# A minibinder against a bacterial MerR family transcriptional regulator

Target sequence: MTGKTMTIGLLARRFGLSRSTLLYYDSIGLLAPSGRSRANYRRYTEDDARRLEMICMYRQLGLSLSAIARILLSPPDSLREVLEKRLLELGREISQLREQQHVIIRMLNDDTLRDRYPVLDGQSWASLLRAAGLDDEGLVRWHKGFEKLSPLSHQEFLEGLGITGDEIDRIREWSRE

Starting binder: MSAEEFVFDKVKKFVGDDFDEEEGRKLVREVLQELRENGIGAVVDFLREKLDEEDPEEAGYLIPLAYIAYRRERRARRR

Here is the predicted structure of the unmutated complex.
Amino acid sequence: MTGKTMTIGLLARRFGLSRSTLLYYDSIGLLAPSGRSRANYRRYTEDDARRLEMICMYRQLGLSLSAIARILLSPPDSLREVLEKRLLELGREISQLREQQHVIIRMLNDDTLRDRYPVLDGQSWASLLRAAGLDDEGLVRWHKGFEKLSPLSHQEFLEGLGITGDEIDRIREWSRE
Amino acid sequence: MSAEEFVFDKVKKFVGDDFDEEEGRKLVREVLQELRENGIGAVVDFLREKLDEEDPEEAGYLIPLAYIAYRRERRARRR
């Protein structure tokens, strides 16, 4: 059962890690070698390598070492909880980064940059609805439905998209036809 | 009136008798929570998946109404 084993140096090279990283993982109990040589050198099995592969994957997702340890200790319940929390954190980070982009774009006041870093506007909203399967007639029906539902909300949404008052008036006029 | 109630009332008015109140309120809360925590980009991604699977007309009004309610909340908090 001693199959193939490898030294700490070989394992580190295989995963692009330093020896000190693997020594640290051993010291905190995250990845301990499965055995020792007769000279008392650490020996890692292929199962150890698979465990390290999982650790590296979770690190790439931005999980802390403590979160990874929880997953490895109690996999079914801990994995879902940790990953769901990470999804929420990632969503918040993306939103914050998008807000930073928008602030910079406003400060630079450069039309070329606004074209490269779009915010939710009339064009991007129409593109979203087209991606959902609405053709040009579907977009017209959408506007007509929105105007019928709430003229005030239709106006406010179009303003939020940054559409000019003259264009809003035209859209709402044919939406009432 | 809360953002949830504003959005729910408008969507219910649009959908009419086919509207499941319990499921609809849950969806409205989820969209608004997504907006508050993750911004409009995350909600757009959520909507893209929802429009492919469910009633695209219902979802197509939900996000605009939630966006309006969210913007009103932000303006009120700045005072």

The site was mostly helical, with aromatic target residues W125, W142, F146 and F157, the leucines L120, L128 and L149, and the acidic E99 and E156. The 79-residue binder met it chiefly through helix 4, flanked by helices 1 to 3. All structures and binding effects described here were computed, and none was measured. Each round changed the parent sequence, the best binder so far, and was compared with it.

## Helices 1 and 4 near target L149 and F157

Round 1 made two changes, K to R at position 10 and F to L at position 14, and computed binding went down. Binder K10 had rested against target S150, and F14 against target L149. The variant could not be placed reliably, so these chemically modest changes could not be judged separately.

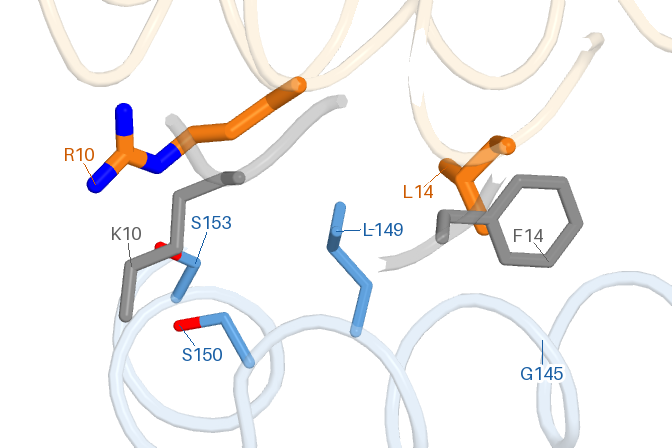
K to R at position 10 and F to L at position 14 near target L149 and S150, with old side chains gray, new ones orange and target residues blue. Only one of the repeated predictions is pictured each time, with dashes for its possible hydrogen bonds; the discussion ignores those that don't recur across predictions.

Round 2 combined K to M at position 10 with Y to K at position 61 and gave a poorer predicted binder. Binder Y61 had lain against target W142, G145 and F146 and hydrogen-bonded to the W142 backbone. Lysine may have been a poor substitute for that ring, although the pose was uncertain and position 10 had also changed.

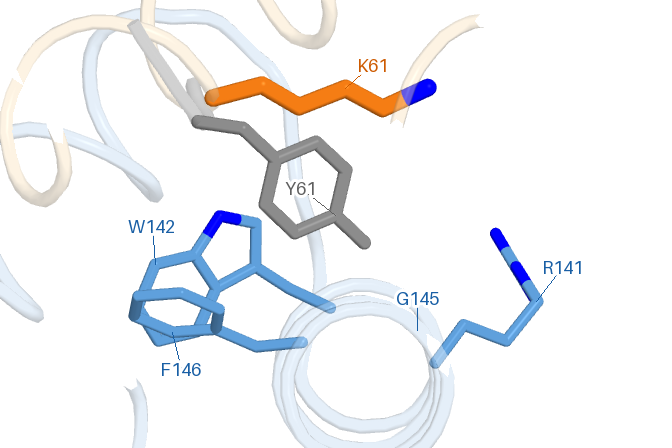
Y to K at position 61, overlaid on the parent pose near target W142, G145 and F146.

In round 3, K to L at position 13 and Y to G at position 67 were predicted to impair binding. Binder K13 had touched target L149, while Y67 covered target F157 and G160. No dependable pose emerged, but glycine offers no side chain for packing and tends to destabilize helices.

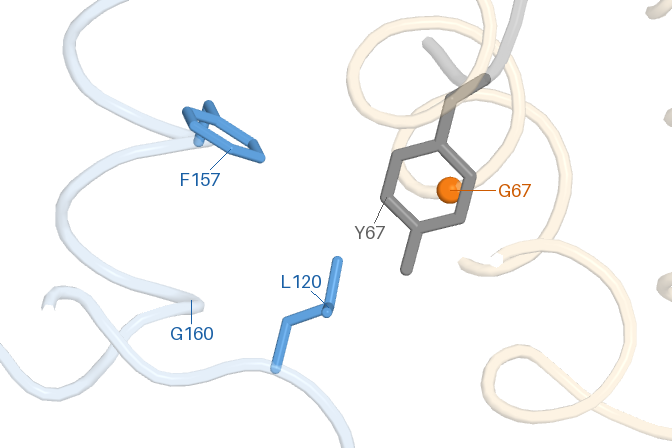
Y to G at position 67 near target L120, F157 and G160.

## Around target W125, L128 and A132

Round 4 brought E to Q at position 37, L to F at position 51 and I to E at position 63. Computed binding fell sharply. In the parent sequence, E37 had grazed target R92, L51 had met target A132, and I63 had leaned on target W125. A charge against that tryptophan was a plausible cause, though the variant's placement was unresolved.

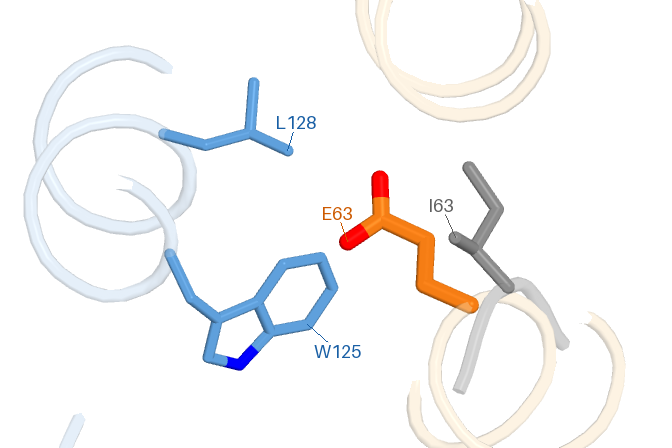
I to E at position 63, overlaid on the parent pose near target W125 and L128.

Round 5 changed only I to H at position 63 and was predicted to be very harmful. The pose was again uncertain. Both polar replacements had fared badly, this one on its own, suggesting that target W125 needed a nonpolar partner here.

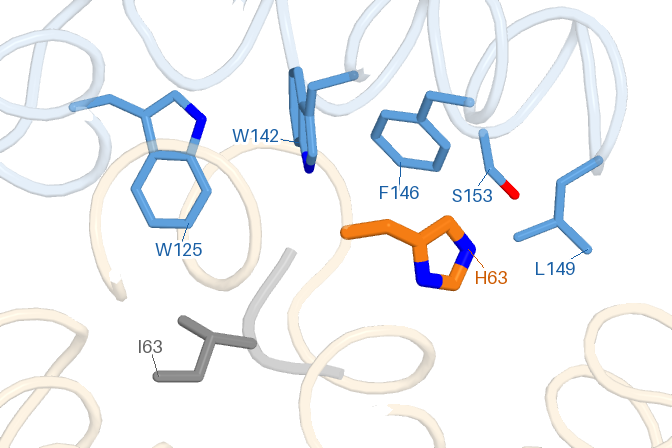
I to H at position 63, overlaid on the parent pose with target W125, W142 and F146.

With R to L at position 48 and L to S at position 65, round 6 yielded a poorer predicted binder. Binder R48 had contacted target L128, and L65 had covered target F146. Small, polar serine might have left that ring exposed, but no reliable structure showed it.

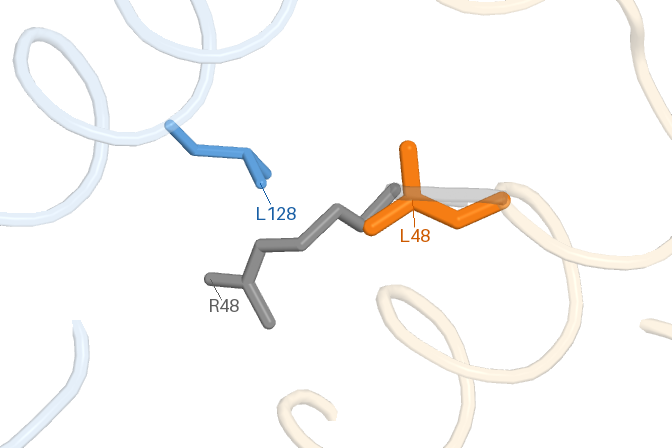
R to L at position 48, overlaid on the parent pose beside target L128.

Round 7 made F to E at position 6, L to H at position 47 and D to M at position 52, together predicted to be harmless. The old residues had only brushed target S153, L128 and A131, respectively. Binder E6 and H47 made no lasting contact, while M52 settled against target A132. Binder K10 gained a hydrogen bond to target S153, and R75 lost its salt bridge to target E156. Gains and losses may have cancelled, and the parent sequence stayed.

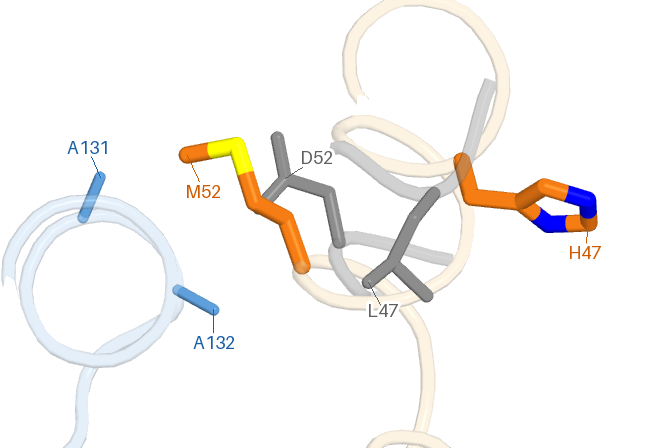
L to H at position 47 and D to M at position 52 near target A131 and A132, with the old binder overlaid on the new pose.

## Along binder helix 4

Round 8, Y to D at position 61 alone, was predicted to impair binding severely. No trustworthy pose remained. Short, charged aspartate probably could not replace the tyrosine's broad contact with target W142, G145 and F146, consistent with the lysine variant.

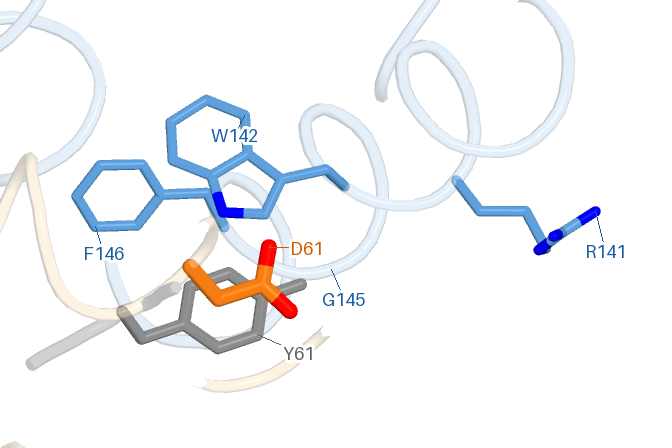
Y to D at position 61, overlaid on the parent pose near target R141, W142 and F146.

Round 9 joined I to A at position 40, I to L at position 68 and R to F at position 71, and computed binding dropped. Binder I40 had met target L120, I68 had nestled against target S153, E156 and F157, and R71 had skimmed target E156 and G160. Lost or reshaped packing could have contributed, though the new pose was unclear.

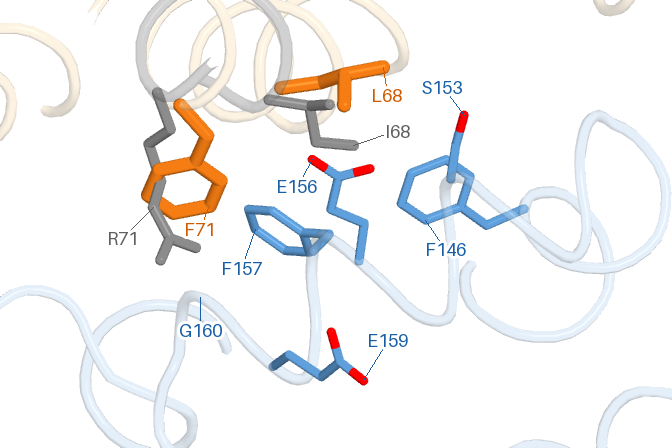
I to L at position 68 and R to F at position 71, overlaid on the parent pose near target E156, F157 and G160.

In round 10, A to I at position 42, R to E at position 72 and R to L at position 74 were predicted to be harmful. Binder A42 had scarcely reached target R98, but R72 and R74 had formed salt bridges with target E156 and E99, respectively. Neither replacement could keep its bridge, and E72 might have repelled target E156. Without a firm pose, this remained an inference.

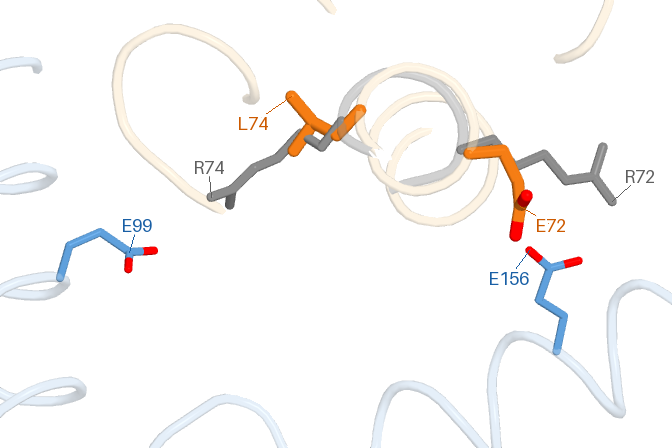
R to E at position 72 and R to L at position 74, overlaid on the parent pose with target E99 and E156.

## The target's P118 loop and aromatic patch

Round 11 paired F to Q at position 14 with G to Y at position 41, and computed binding rose greatly. Binder Q14 kept the contact with target L149. Where G41 had made no stable contact, Y41 lay against target R98 and P118. The binder shifted, and its Y61 gained contact with target L149 and a hydrogen bond to the F146 backbone. Filling empty space with a ring was a plausible explanation, though neither change was tested alone. Both entered the parent sequence.

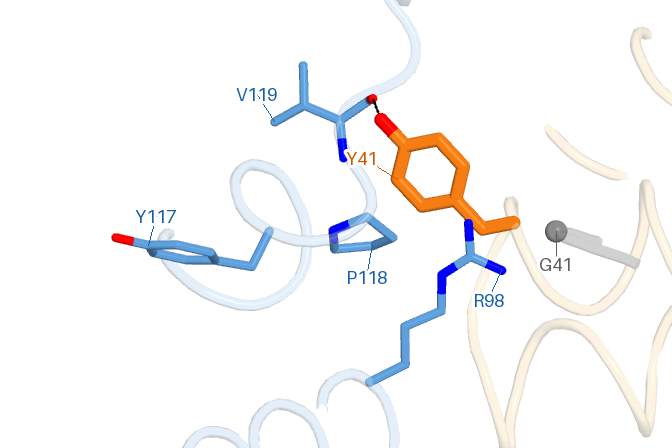
G to Y at position 41 near target R98, P118 and V119.

In round 12, P to A at position 64 was predicted to improve binding. Alanine touched the same target residues as proline: W125, W142, F146 and F157. Binder I40 now reached target V119 and P56 reached target A132 and L134, while Y61 lost its recently gained contacts. Alanine restores a backbone hydrogen-bond donor, so it may have let helix 4 sit more comfortably. The change was kept.

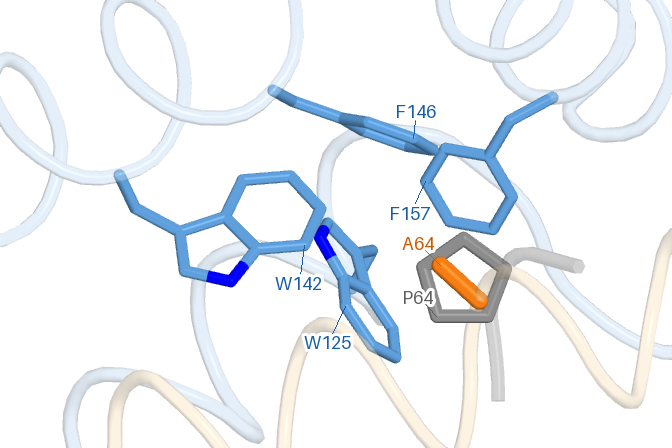
P to A at position 64 among target W125, W142, F146 and F157.

Round 13 made K to Q at position 13, G to N at position 60 and Y to L at position 61. The modelled interface deteriorated greatly. Binder Q13 preserved the contacts with target L149, and N60 pressed against target L129 and W142, which glycine had only grazed. Binder L61 touched target F146 and L149 but gave up the tyrosine's contacts with W142 and G145. Binder I40 also left target V119 and L120, and P56 left A132. Hydrophobicity alone seemed insufficient at position 61, although the other changes could have contributed.

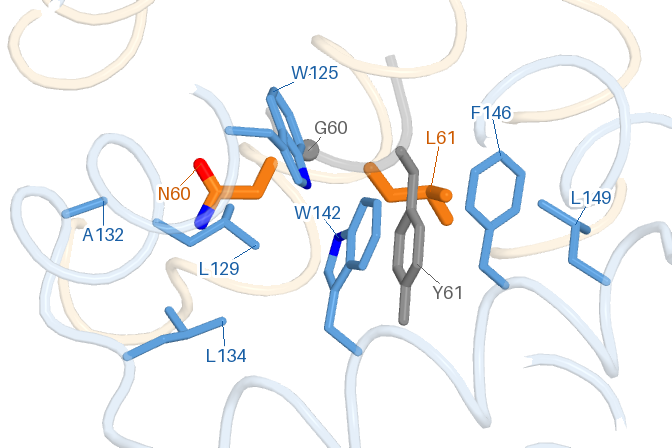
G to N at position 60 and Y to L at position 61 near target L129, W142, F146 and L149.

## Binder helix 3 and its neighbors

Round 14, R to K at position 48, left computed binding about the same. Binder R48 had by then only brushed target L88 and A131, whereas K48 hydrogen-bonded to the A131 backbone. A bond at the edge may have been worth little against competing water. The change was not retained.

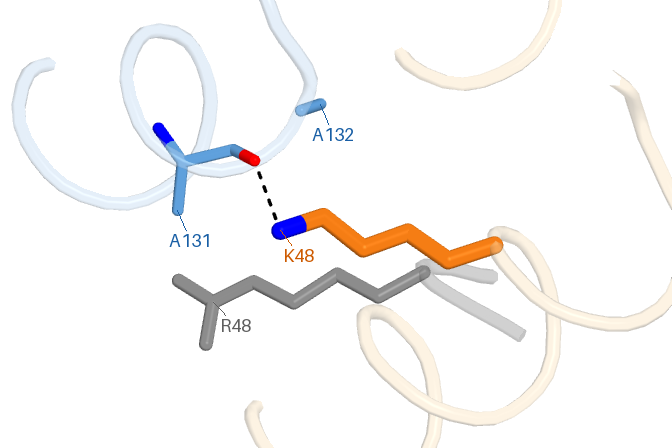
R to K at position 48 near target A131 and A132, with the old binder overlaid on the new pose.

Round 15 combined K to L at position 10, V to Y at position 44 and Y to M at position 67, giving a better predicted binder. The pose shifted, and binder position 10 moved from target S150 to the nonpolar L149. Binder Y44 kept valine's contact with target L128, added L120, and hydrogen-bonded to the target backbone at V119 and L120. Binder M67 still covered target L120 and F157 but lost the tyrosine's packing and hydrogen bond at G160. Elsewhere, binder I40 left target V119, Y41 left target S95, and R74 was no longer near the like-charged target R114. Anchoring the loop may have helped, but credit could not be divided. All three changes were carried forward.

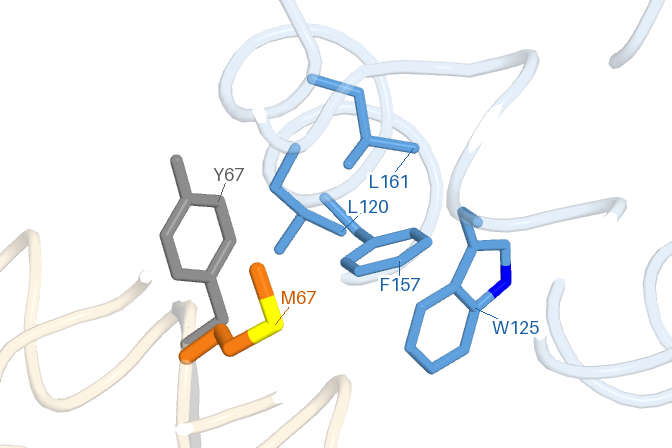
Y to M at position 67 near target L120, W125 and F157, with the old binder overlaid on the new pose.

In round 16, E to K at position 37, Y to N at position 41 and L to I at position 51 lowered computed binding. Binder K37 lost the glutamate's contact with target L88. Binder N41 merely skimmed target H102, V119 and L120, where tyrosine had lain against R98 and V119. Binder I51 kept target A132 but lost L129. Reduced packing at any of these positions could explain the drop.

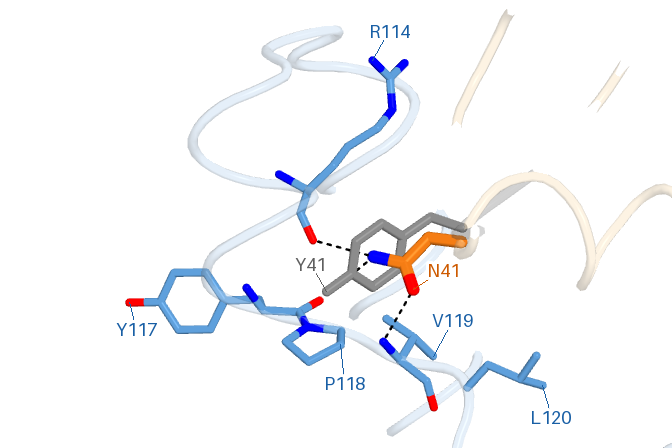
Y to N at position 41 near target P118, V119 and L120, with the old binder overlaid on the new pose.

## What the target wants

The best design came from round 15 and carried L10, Q14, Y41, Y44, A64 and M67. It was a far better predicted binder than the start, with a confidently modelled interface.

Final binder: MSAEEFVFDLVKKQVGDDFDEEEGRKLVREVLQELRENGIYAVYDFLREKLDEEDPEEAGYLIALAMIAYRRERRARRR

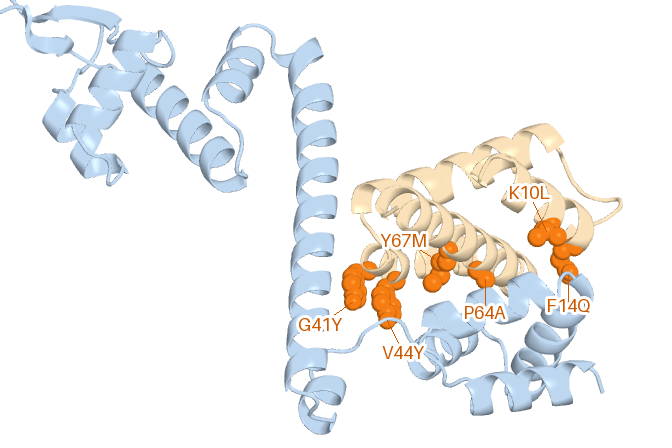
The final complex, with the target pale blue, the binder pale orange and side chains that differ from the start as orange spheres.

The predictions favored a largely nonpolar face of binder helix 4 against target W125, W142, F146 and F157. The best evidence supported tyrosine at position 61, a hydrophobic residue such as isoleucine at 63, and alanine over proline at 64. Binder L65, M67 and I68 completed that face.

Support for the surrounding positions came from combined changes or modelled contacts. Binder Y41 and Y44 engaged the target's V119 loop, L51 covered target L129 and A132, and L10, K13 and Q14 gathered around target L149. Salt bridges joined binder E57 to target R141 and binder R72 to target E156.

The predictions argued most strongly against aspartate at position 61 and polar residues at 63. More tentatively, they disfavored lysine or leucine at 61, small side chains at 41, 65 or 67, and an acid at 72.